The target is a RelE/ParE family toxin from a type II toxin-antitoxin system of Roseivirga pacifica, or possibly one domain of that protein.

Target sequence: MKVIWTDKAKSHVRDIYNFYSKKVSVSLAKRISLRITQKPKILTKQPQIGQKETLLREINPELRYLVEGNYKIIYLLTNTEIVIVSVFDTRQEPNKIKNF

The binder is a nanobody of 119 residues, numbered sequentially along the chain rather than by an antibody scheme.

Starting design: EVQLLESGGGLVQPGGSLRLSCAASGRTFTPLRDAWFRQAPGKERELVSEIYVGLPADYADSVKGRFTISRDNSKNTLYLQMNSLKPEDTAVYYCNALYRYGGRTYNYWGQGTLVTVSS

Modelled complex:
């Protein structure tokens, strides 16, 4: 079963890279980005391994997620493919990290 | 196979409101992304607002706080509520939807609806 990245999900990874590249180092930015992009590879063999993502009011289609560090990797599972739709920080507020 | 039909455009005074609708026919499931774009005379088409499945709505900076995108899944209809309209909001507004099926991404556009904001 193929793993497909939407342009939106690719942009989320790019934003994460840029954040850490500016705030910490290129080395850390590369490492975090690589872990995020490699994590979904397990879905090719185990497409249902992710936890269900339950929206309060919107349930169809079924969404699932993987966790990598502080990030959720949200995917849509169809009959034929796995679509990575977004990647976001579970902490939600980058300014809470500002004093490091 | 999916058709998008916009409505609700028209002439309105500055400060007024309009609600655009985009009815989709054909498939009944939620698209991967719904969006509103606009194109003013002499300008490139620009994204106004979008809903990706599983994400909160997003807005262009120029419309934040004034426009609200929403979807009624029972009617398979996308809406754009436009409040506090300004002359610079004058444009043709297009709805846009992305669907994935058969291993492909299909990109559907409506024909557009004209919004004119003028005294």
């Amino acid at each position: 079963m193929k793993v497909i990245w939407t342009d939106k999900a690719k942009s989320h990874v790019r934003d994460i890279y840029n954040f850490y590249s500016k705030k910490v180092s290129v080395s850390l930015a590369k490492r975090i980005s690589l872990r995020i992009t490699q994590k979904p590879k397990i879905l090719t063999k185990q497409p249902q391994i992710g936890q269900k993502e339950t929206l309060l009011r919107e349930i169809n289609p079924e969404l699932r997620y993987l966790v990598e560090g502080n990030y959720k990797i949200i995917y849509l599972l169809t009959n034929t493919e796995i679509v990575i739709v977004s990647v976001f920080d579970t902490r939600q507020e980058p300014n809470k990290i500002k004093n490091f | 196979e999916v058709q998008l039909l916009e409505s609700g455009g028209g002439l309105v005074q500055p400060g007024g409101s309009l609600r655009l609708s985009c009815a989709a026919s054909g498939r009944t499931f939620t698209p991967l992304r719904d969006a509103w774009f606009r194109q003013a005379p002499g300008k490139e088409r620009e994204l106004v607002s979008e809903i990706y499945v599983g994400l909160p709505a997003d807005y262009a900076d120029s419309v934040k706080g004034r426009f609200t995108i929403s979807r009624d899944n029972s009617k398979n209809t996308l809406y754009l509520q436009m409040n506090s309209l300004k002359p610079e909001d004058t444009a043709v507004y297009y709805c846009n939807a992305l669907y994935r099926y058969g291993g492909r991404t299909y990109n559907y556009w409506g024909q557009g609806t004209l919004v004119t904001v003028s005294s």

The site on the target spans strand residues such as Ile74, Leu76, Val85 and Ser86, the helical Lys8, and loop residues including Thr6 and Glu81. All structures and binding outcomes here are computed, not measured. Every substitution is in the binder, and each trial modifies the running best, initially the starting design.

Trial 1. Binder Val53 in CDR2 packs against target Pro61, Leu63 and Val85, while Gly103 in CDR3 grazes target Glu81. Is Val53Ile + Gly103Asn affinity-enhancing, affinity-reducing or affinity-neutral?

Prediction: Affinity-reducing. The variant has no reliable bound position and is dropped. Both substitutions add bulk, so crowding is plausible, but their effects cannot be separated.

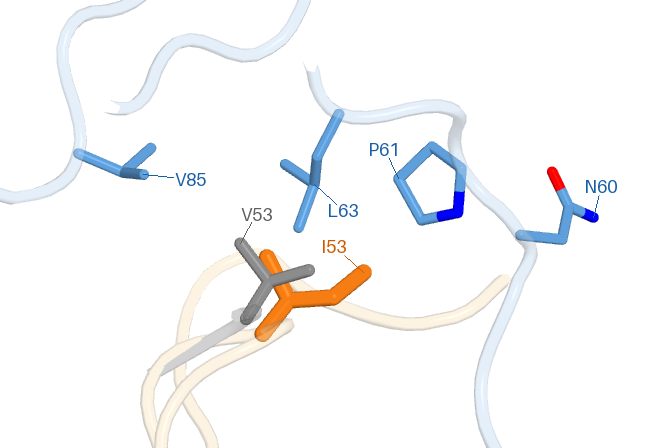
Val53Ile overlaid on the earlier pose near target Pro61, Leu63 and Val85, with the old side chain gray, the new one orange and target residues blue. The close-ups each come from a single predicted structure, whose polar contacts are dashed; only those that persist from model to model count as bonds in the text.

Trial 2. Binder Pro31 in CDR1 has no consistent contact with the target. Does Pro31Val improve binding, or is it a liability?

Prediction: It improves binding and becomes the running best. Valine makes no consistent contact either, so contacts do not explain the gain. Removing proline's backbone constraint may let the loop settle differently.

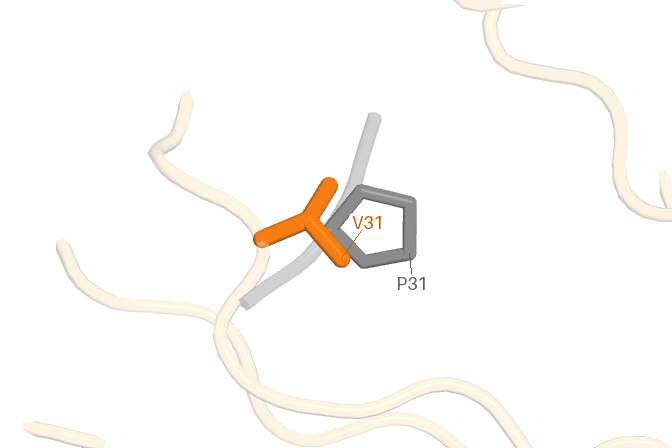
Pro31Val, with no target residue near enough to draw.

Trial 3. Binder Gly102 and Asn107, both in CDR3, lack lasting contact with the target. Does the Gly102Asn + Asn107Pro variant outperform the running best at binding?

Prediction: No, it underperforms and is set aside. Neither new residue engages the target. Both restrict the backbone more than their predecessors, so a change in loop shape is a possible cause.

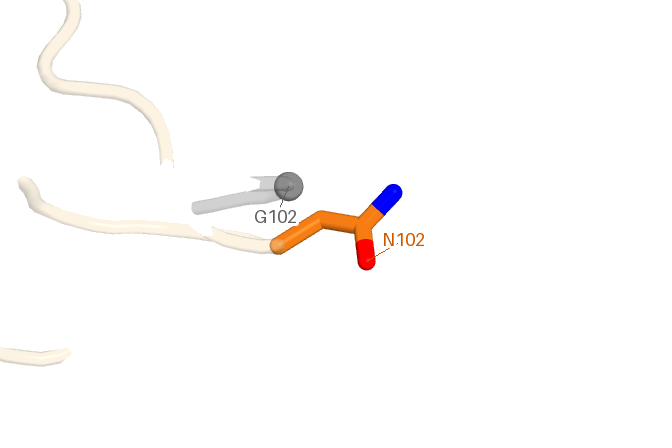
Gly102Asn, with no target residue in drawing range.

Trial 4. In CDR2, binder Gly54 brushes target Leu56, Leu63 and Ile74, and Leu55 rests against target Ser86. How would you categorise the effect of Gly54Ser + Leu55Asp on affinity?

Prediction: Affinity-enhancing, and both substitutions carry forward. Ser54 packs against target Ile74 and hydrogen-bonds to target Ser86, while Asp55 forms a salt bridge with target Lys8. Binder Tyr52 gains hydrogen bonds to target Thr6 and the backbone of target Val85, and also packs against that valine. Binder Arg100 loses its packing against target Glu81. The pair probably helps by giving polar target groups suitable partners, though neither substitution is tested alone.

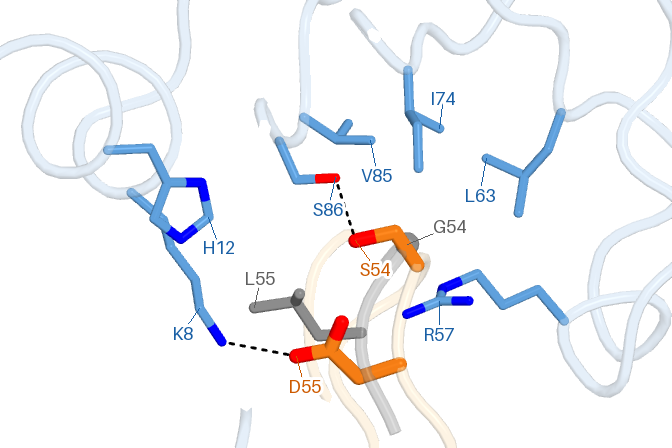
Gly54Ser + Leu55Asp with target Lys8, Ile74, Val85 and Ser86.

Trial 5. Binder Asp34 in CDR1 has no regular target partner. Val53 now lies against target Asn60, Leu76 and Val85, and Ser54 contacts target Ile74 and Ser86. Does Asp34Met + Val53Lys + Ser54Gly help binding or hinder it?

Prediction: It is a severe liability, and no credible complex emerges. Lysine would bring a charge into largely hydrophobic surroundings, and glycine lacks serine's hydrogen-bonding hydroxyl. Either could contribute, as could the methionine.

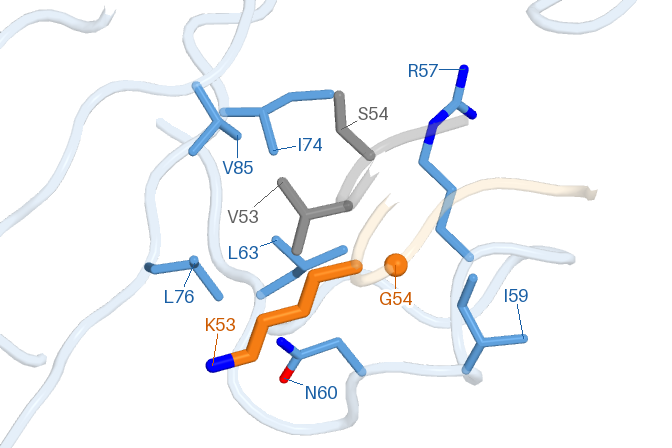
Val53Lys + Ser54Gly overlaid on the earlier pose near target Ile74, Leu76 and Val85.

Trial 6. Binder Tyr52 packs against target Lys8 and Val85 and hydrogen-bonds to target Thr6 and the Val85 backbone. Binder Ala57, also in CDR2, makes no stable contact. Does Tyr52Phe + Ala57Arg bind better than the running best?

Prediction: No, it underperforms badly, and its placement is uncertain. Phenylalanine keeps the ring but lacks the hydroxyl, which probably costs hydrogen bonding. The arginine's share of the loss is unknown.

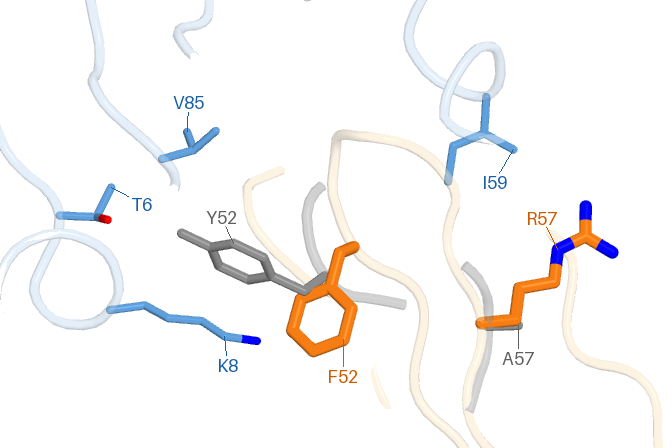
Tyr52Phe + Ala57Arg superimposed on the earlier pose near target Thr6, Lys8 and Val85.

Trial 7. Binder Ser54 sits against target Ile74 and hydrogen-bonds to target Ser86, while Gly103 lightly touches target Glu81. Is Ser54Thr + Gly103Lys affinity-enhancing, affinity-reducing or affinity-neutral?

Prediction: Strongly affinity-reducing, with no dependable binding geometry. Threonine retains a hydroxyl, but its extra methyl group may fit poorly. Lysine could in principle pair with the glutamate, yet replacing glycine may also disturb CDR3.

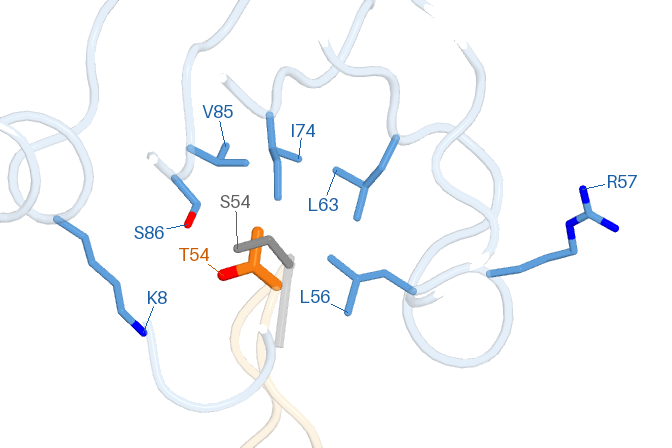
Ser54Thr with target Leu63, Ile74, Val85 and Ser86.

Trial 8. Binder Tyr52 contacts target Thr6, Lys8 and Val85, and Asp55 forms the salt bridge to that same lysine. Does Tyr52Phe + Asp55Gly improve binding, or is it a liability?

Prediction: It is a major liability, and the nanobody cannot be placed with confidence. Removing a hydroxyl and a carboxylate together probably strips away much of the polar bonding that orients CDR2.

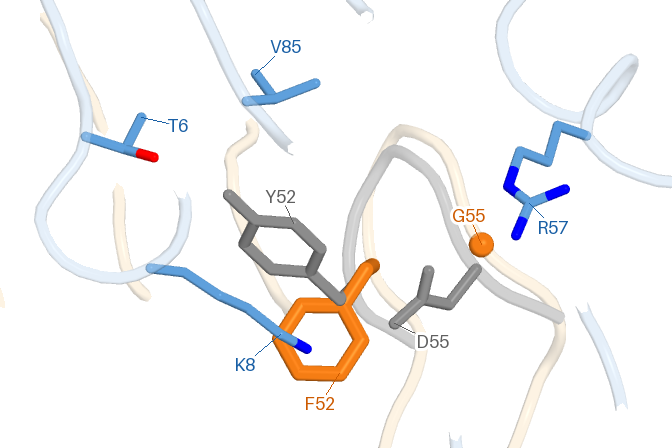
Tyr52Phe + Asp55Gly laid over the earlier pose near target Thr6, Lys8 and Val85.

Trial 9. Binder Leu32 in CDR1 leans on target Thr6, and Val53 packs against target Asn60, Leu76 and Val85. Does the Leu32Asn + Val53Pro variant outperform the running best at binding?

Prediction: No, it falls far short, without a convincing bound arrangement. Asparagine makes a nonpolar contact residue polar, while proline removes a backbone NH and may distort the centre of CDR2.

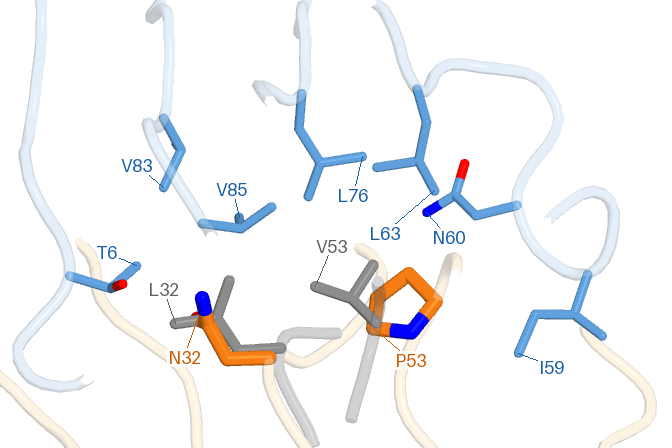
Val53Pro + Leu32Asn overlaid on the earlier pose near target Thr6, Leu76 and Val85.

Trial 10. Binder Leu32 touches target Thr6, Ser54 engages target Ile74 and Ser86, and Asp58 in CDR2 has no consistent partner. Which affinity category fits Leu32Val + Ser54Thr + Asp58Ser: enhancing, reducing or neutral?

Prediction: Sharply affinity-reducing, with the docking left unresolved. The shorter valine may not reach target Thr6. This is also another large loss involving Ser54Thr, which casts suspicion on threonine without isolating it.

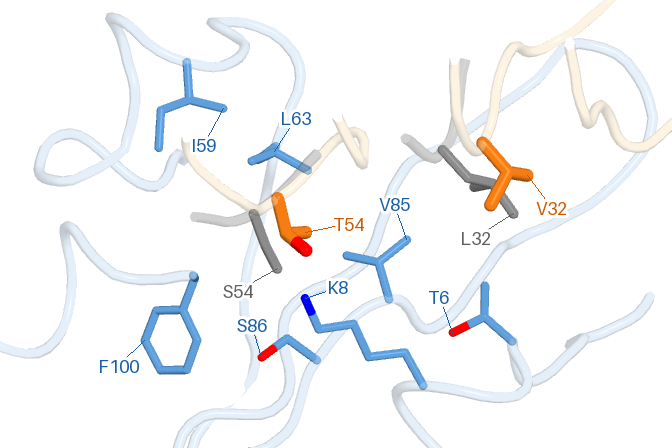
Ser54Thr + Leu32Val with target Thr6, Val85 and Ser86.

Trial 11. Binder Tyr52, Val53 and Ser54 together cover target Thr6, Lys8, Asn60, Ile74, Leu76, Val85 and Ser86. Is Tyr52Phe + Val53Gln + Ser54Ala an improvement to binding or a liability?

Prediction: It is a serious liability, yielding no trustworthy complex. The hydroxyls at 52 and 54 disappear, and a polar amide replaces the hydrophobic valine between them. That likely reverses the pattern this surface suits.

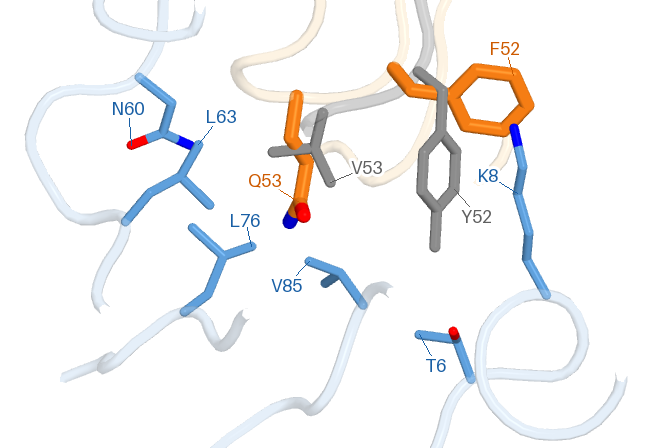
Tyr52Phe + Val53Gln superimposed on the earlier pose near target Thr6, Leu76 and Val85.

Trial 12. Binder Val53 rests on target Asn60, Leu76 and Val85, while Ser54 packs against target Ile74 and hydrogen-bonds to target Ser86. Does Val53Leu + Ser54Val outperform the running best at binding?

Prediction: No, it underperforms. Leu53 packs against target Ile59 and Val85, and Val54 against target Leu63, Ile74 and Val85. Binder Thr30 reaches target Leu76, and Asp55 gains hydrogen bonds to target His12 and Ser86. However, the hydroxyl at 54 is gone, and binder Tyr52 loses its hydrogen bonds and its packing on target Val85. The new contacts apparently fail to repay those losses, so extra hydrophobic bulk need not help even on a hydrophobic patch.

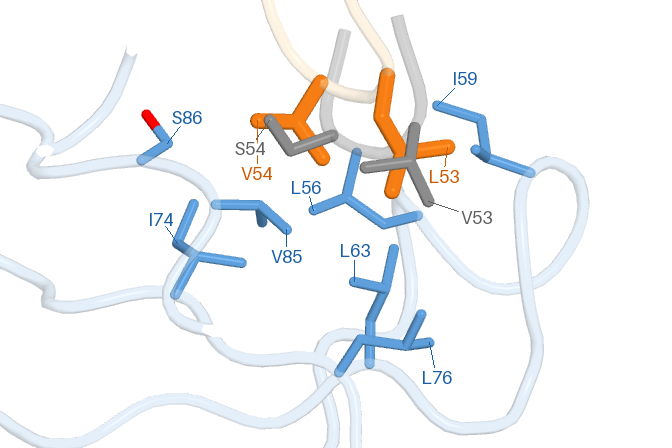
Ser54Val + Val53Leu with target Ile59, Leu63, Ile74 and Val85.

Trial 13. Binder Tyr52 hydrogen-bonds to target Thr6 and the Val85 backbone and packs against target Lys8 and Val85. Asp58 has no lasting contact. Is Tyr52Phe + Asp58Glu affinity-enhancing, affinity-reducing or affinity-neutral?

Prediction: Affinity-reducing. Phe52 keeps only the packing against target Lys8, Glu58 finds no steady partner, and binder Leu32 loses touch with target Thr6. Since the change at 58 is conservative and makes no contact, the missing tyrosine hydroxyl is the likelier cause. Every variant carrying Tyr52Phe has lost ground, although always alongside another substitution.

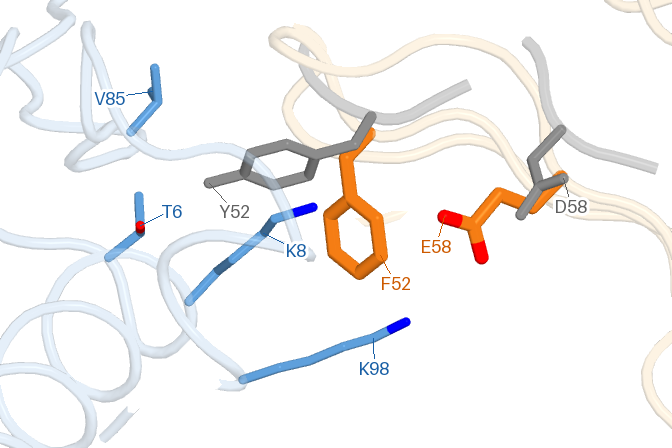
Tyr52Phe + Asp58Glu with target Thr6, Lys8, Val85 and Lys98.

Trial 14. Binder Leu32 packs against target Thr6, whereas Asp58 makes no regular contact. Does Leu32Met + Asp58Ser improve binding, or is it a liability?

Prediction: It is a large liability, with no well-defined binding position. Methionine is hydrophobic but may not reproduce leucine's branched shape. Asp58Ser also featured in the large loss of trial 10, so an indirect role for the aspartate remains possible.

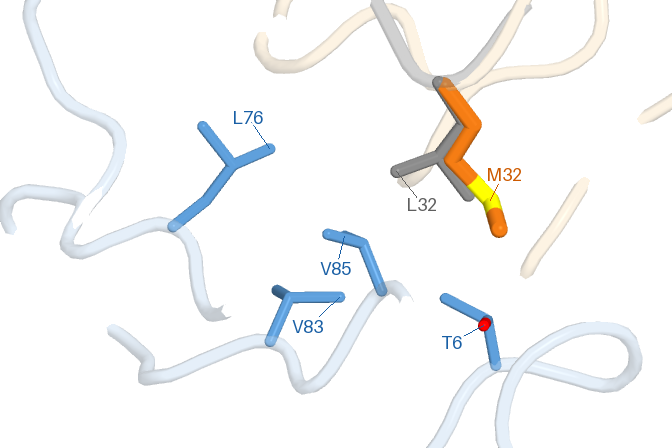
Leu32Met laid over the earlier pose near target Thr6, Leu76, Val83 and Val85.

Trial 15. Binder Leu32 lies against target Thr6, and Asp55 pairs with the charge of target Lys8. Does the Leu32Thr + Asp55Thr variant bind better than the running best?

Prediction: No, it does far worse, and its orientation on the target is unclear. Neutral threonine cannot form the salt bridge at 55 and offers less nonpolar surface at 32. Both changes plausibly contribute.

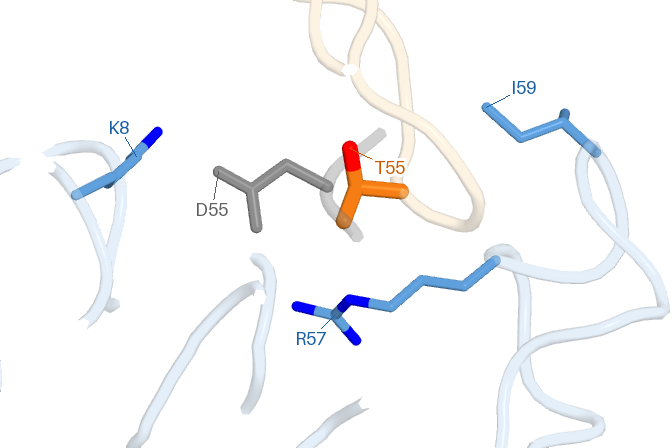
Asp55Thr overlaid on the earlier pose near target Lys8, Arg57 and Ile59.

Trial 16. Binder Asp34, Ala57 and Gly102, one in each CDR, all lack consistent target contacts. How would you categorise the effect of Asp34Glu + Ala57Glu + Gly102Asn on affinity?

Prediction: Affinity-enhancing, and all three enter the running best. Glu57 just grazes target Phe100, while Glu34 and Asn102 make no stable contact, leaving the gain largely unexplained. Added negative charge may suit this lysine-rich target. Gly102Asn is evidently tolerable here, which hints that Asn107Pro was the problem in trial 3.

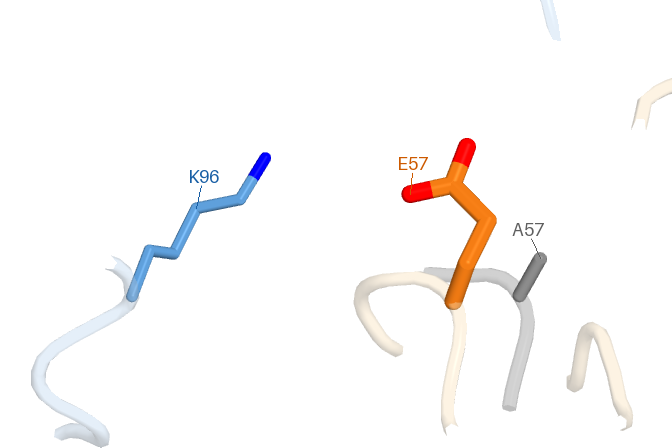
Ala57Glu with target Lys96.

Trial 17. Binder Leu32 contacts target Thr6, and binder Tyr59 in CDR2 has no steady partner. Does Leu32Phe + Tyr59Leu help binding or hinder it?

Prediction: It is a heavy liability, and no reliable complex results. The aromatic ring may be too bulky at 32, or binder Tyr59 may support the CDR2 structure. Smaller, polar and larger replacements for Leu32 have all accompanied large losses, though none was made alone.

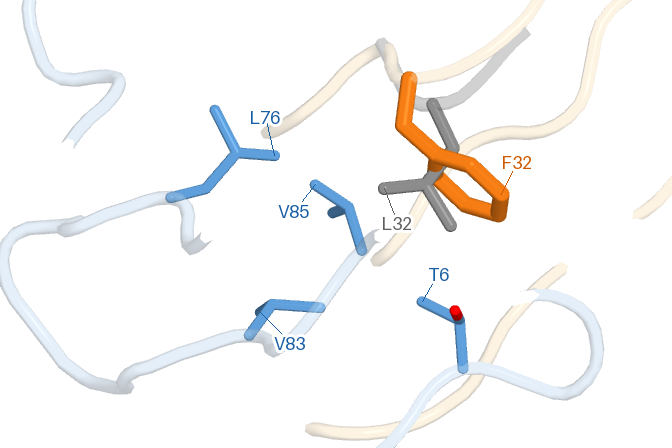
Leu32Phe superimposed on the earlier pose near target Thr6, Leu76, Val83 and Val85.

Trial 18. Binder Ile51, just before Tyr52 in CDR2, makes no lasting target contact. Does the Ile51Leu variant outperform the running best at binding?

Prediction: No, they perform about alike, and isoleucine stays. Leucine makes no lasting contact either, and its matching size and hydrophobicity probably leave the loop undisturbed.

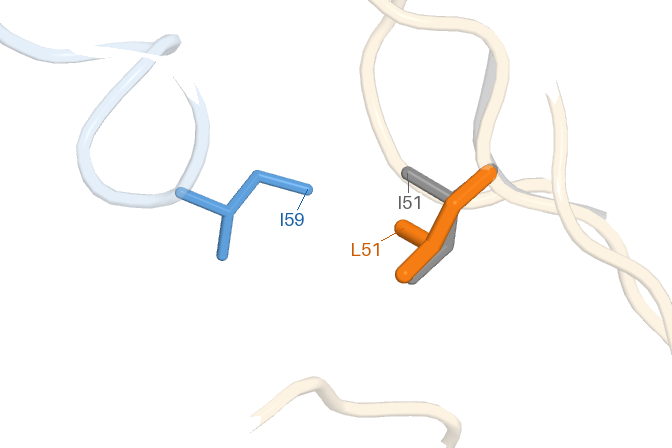
Ile51Leu with target Ile59.

Trial 19. Binder Val53 packs against target Leu76 and Val85, while Ser54 touches target Ile74 and hydrogen-bonds to target Ser86. Is Val53Ile + Ser54Gly affinity-enhancing, affinity-reducing or affinity-neutral?

Prediction: Strongly affinity-reducing. Ile53 keeps valine's partners, but Gly54 only skims target Leu56 and Leu63. The nanobody shifts, and binder Tyr52 loses its hydrogen bonds and its packing on target Val85. Tyr52 gained these contacts when Ser54 arrived and also lost them in trial 12, suggesting that serine helps position the loop. Position 53 changes in both losses, however, and may share the responsibility.

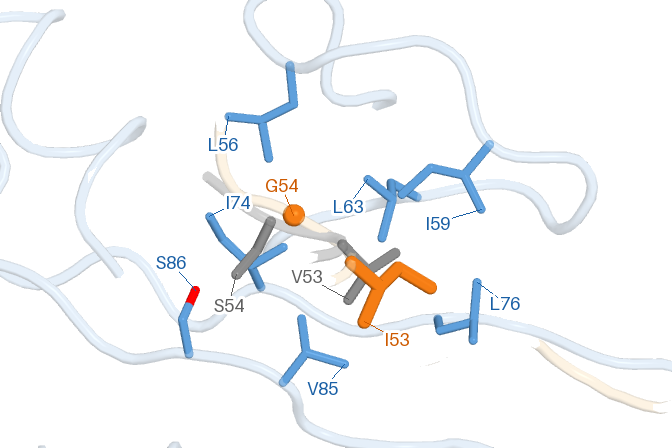
Val53Ile + Ser54Gly with target Leu56, Leu63, Leu76 and Val85.

The overall best is the design from trial 16, carrying Pro31Val + Asp34Glu + Gly54Ser + Leu55Asp + Ala57Glu + Gly102Asn. It is predicted to bind far better than the starting design, with moderate confidence in the modelled interface.

Final design: EVQLLESGGGLVQPGGSLRLSCAASGRTFTVLREAWFRQAPGKERELVSEIYVSDPEDYADSVKGRFTISRDNSKNTLYLQMNSLKPEDTAVYYCNALYRYNGRTYNYWGQGTLVTVSS

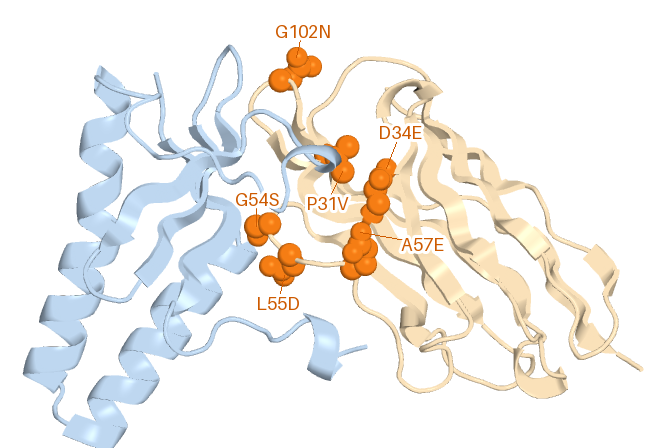
The whole final complex, with the target pale blue, the binder pale orange and side chains that differ from the start shown as orange spheres.

For this target, the predictions favor a closely fitted CDR2. Binder position 52 suits tyrosine, which packs against target Lys8 and Val85 and hydrogen-bonds to target Thr6 and the Val85 backbone. Position 53 suits a compact hydrophobic valine against target Leu76 and Val85. Position 54 suits a small hydroxyl side chain, serine, between target Ile74 and Ser86, and position 55 an acidic one facing target Lys8. On the flanks, binder Leu32 packs against target Thr6, while binder Arg100, never varied, forms a salt bridge with target Glu81 and packs against target Val83.

The predictions weigh against removing the hydroxyls at binder positions 52 and 54 or the charge at 55, adding bulk at 53 or 54, putting a polar residue or proline at 53, and replacing Leu32. These cautions rest on combined substitutions, so individual effects remain inferred. Predicted gains also come from positions with little or no target contact, which makes the surrounding loops worth varying while the core stays intact.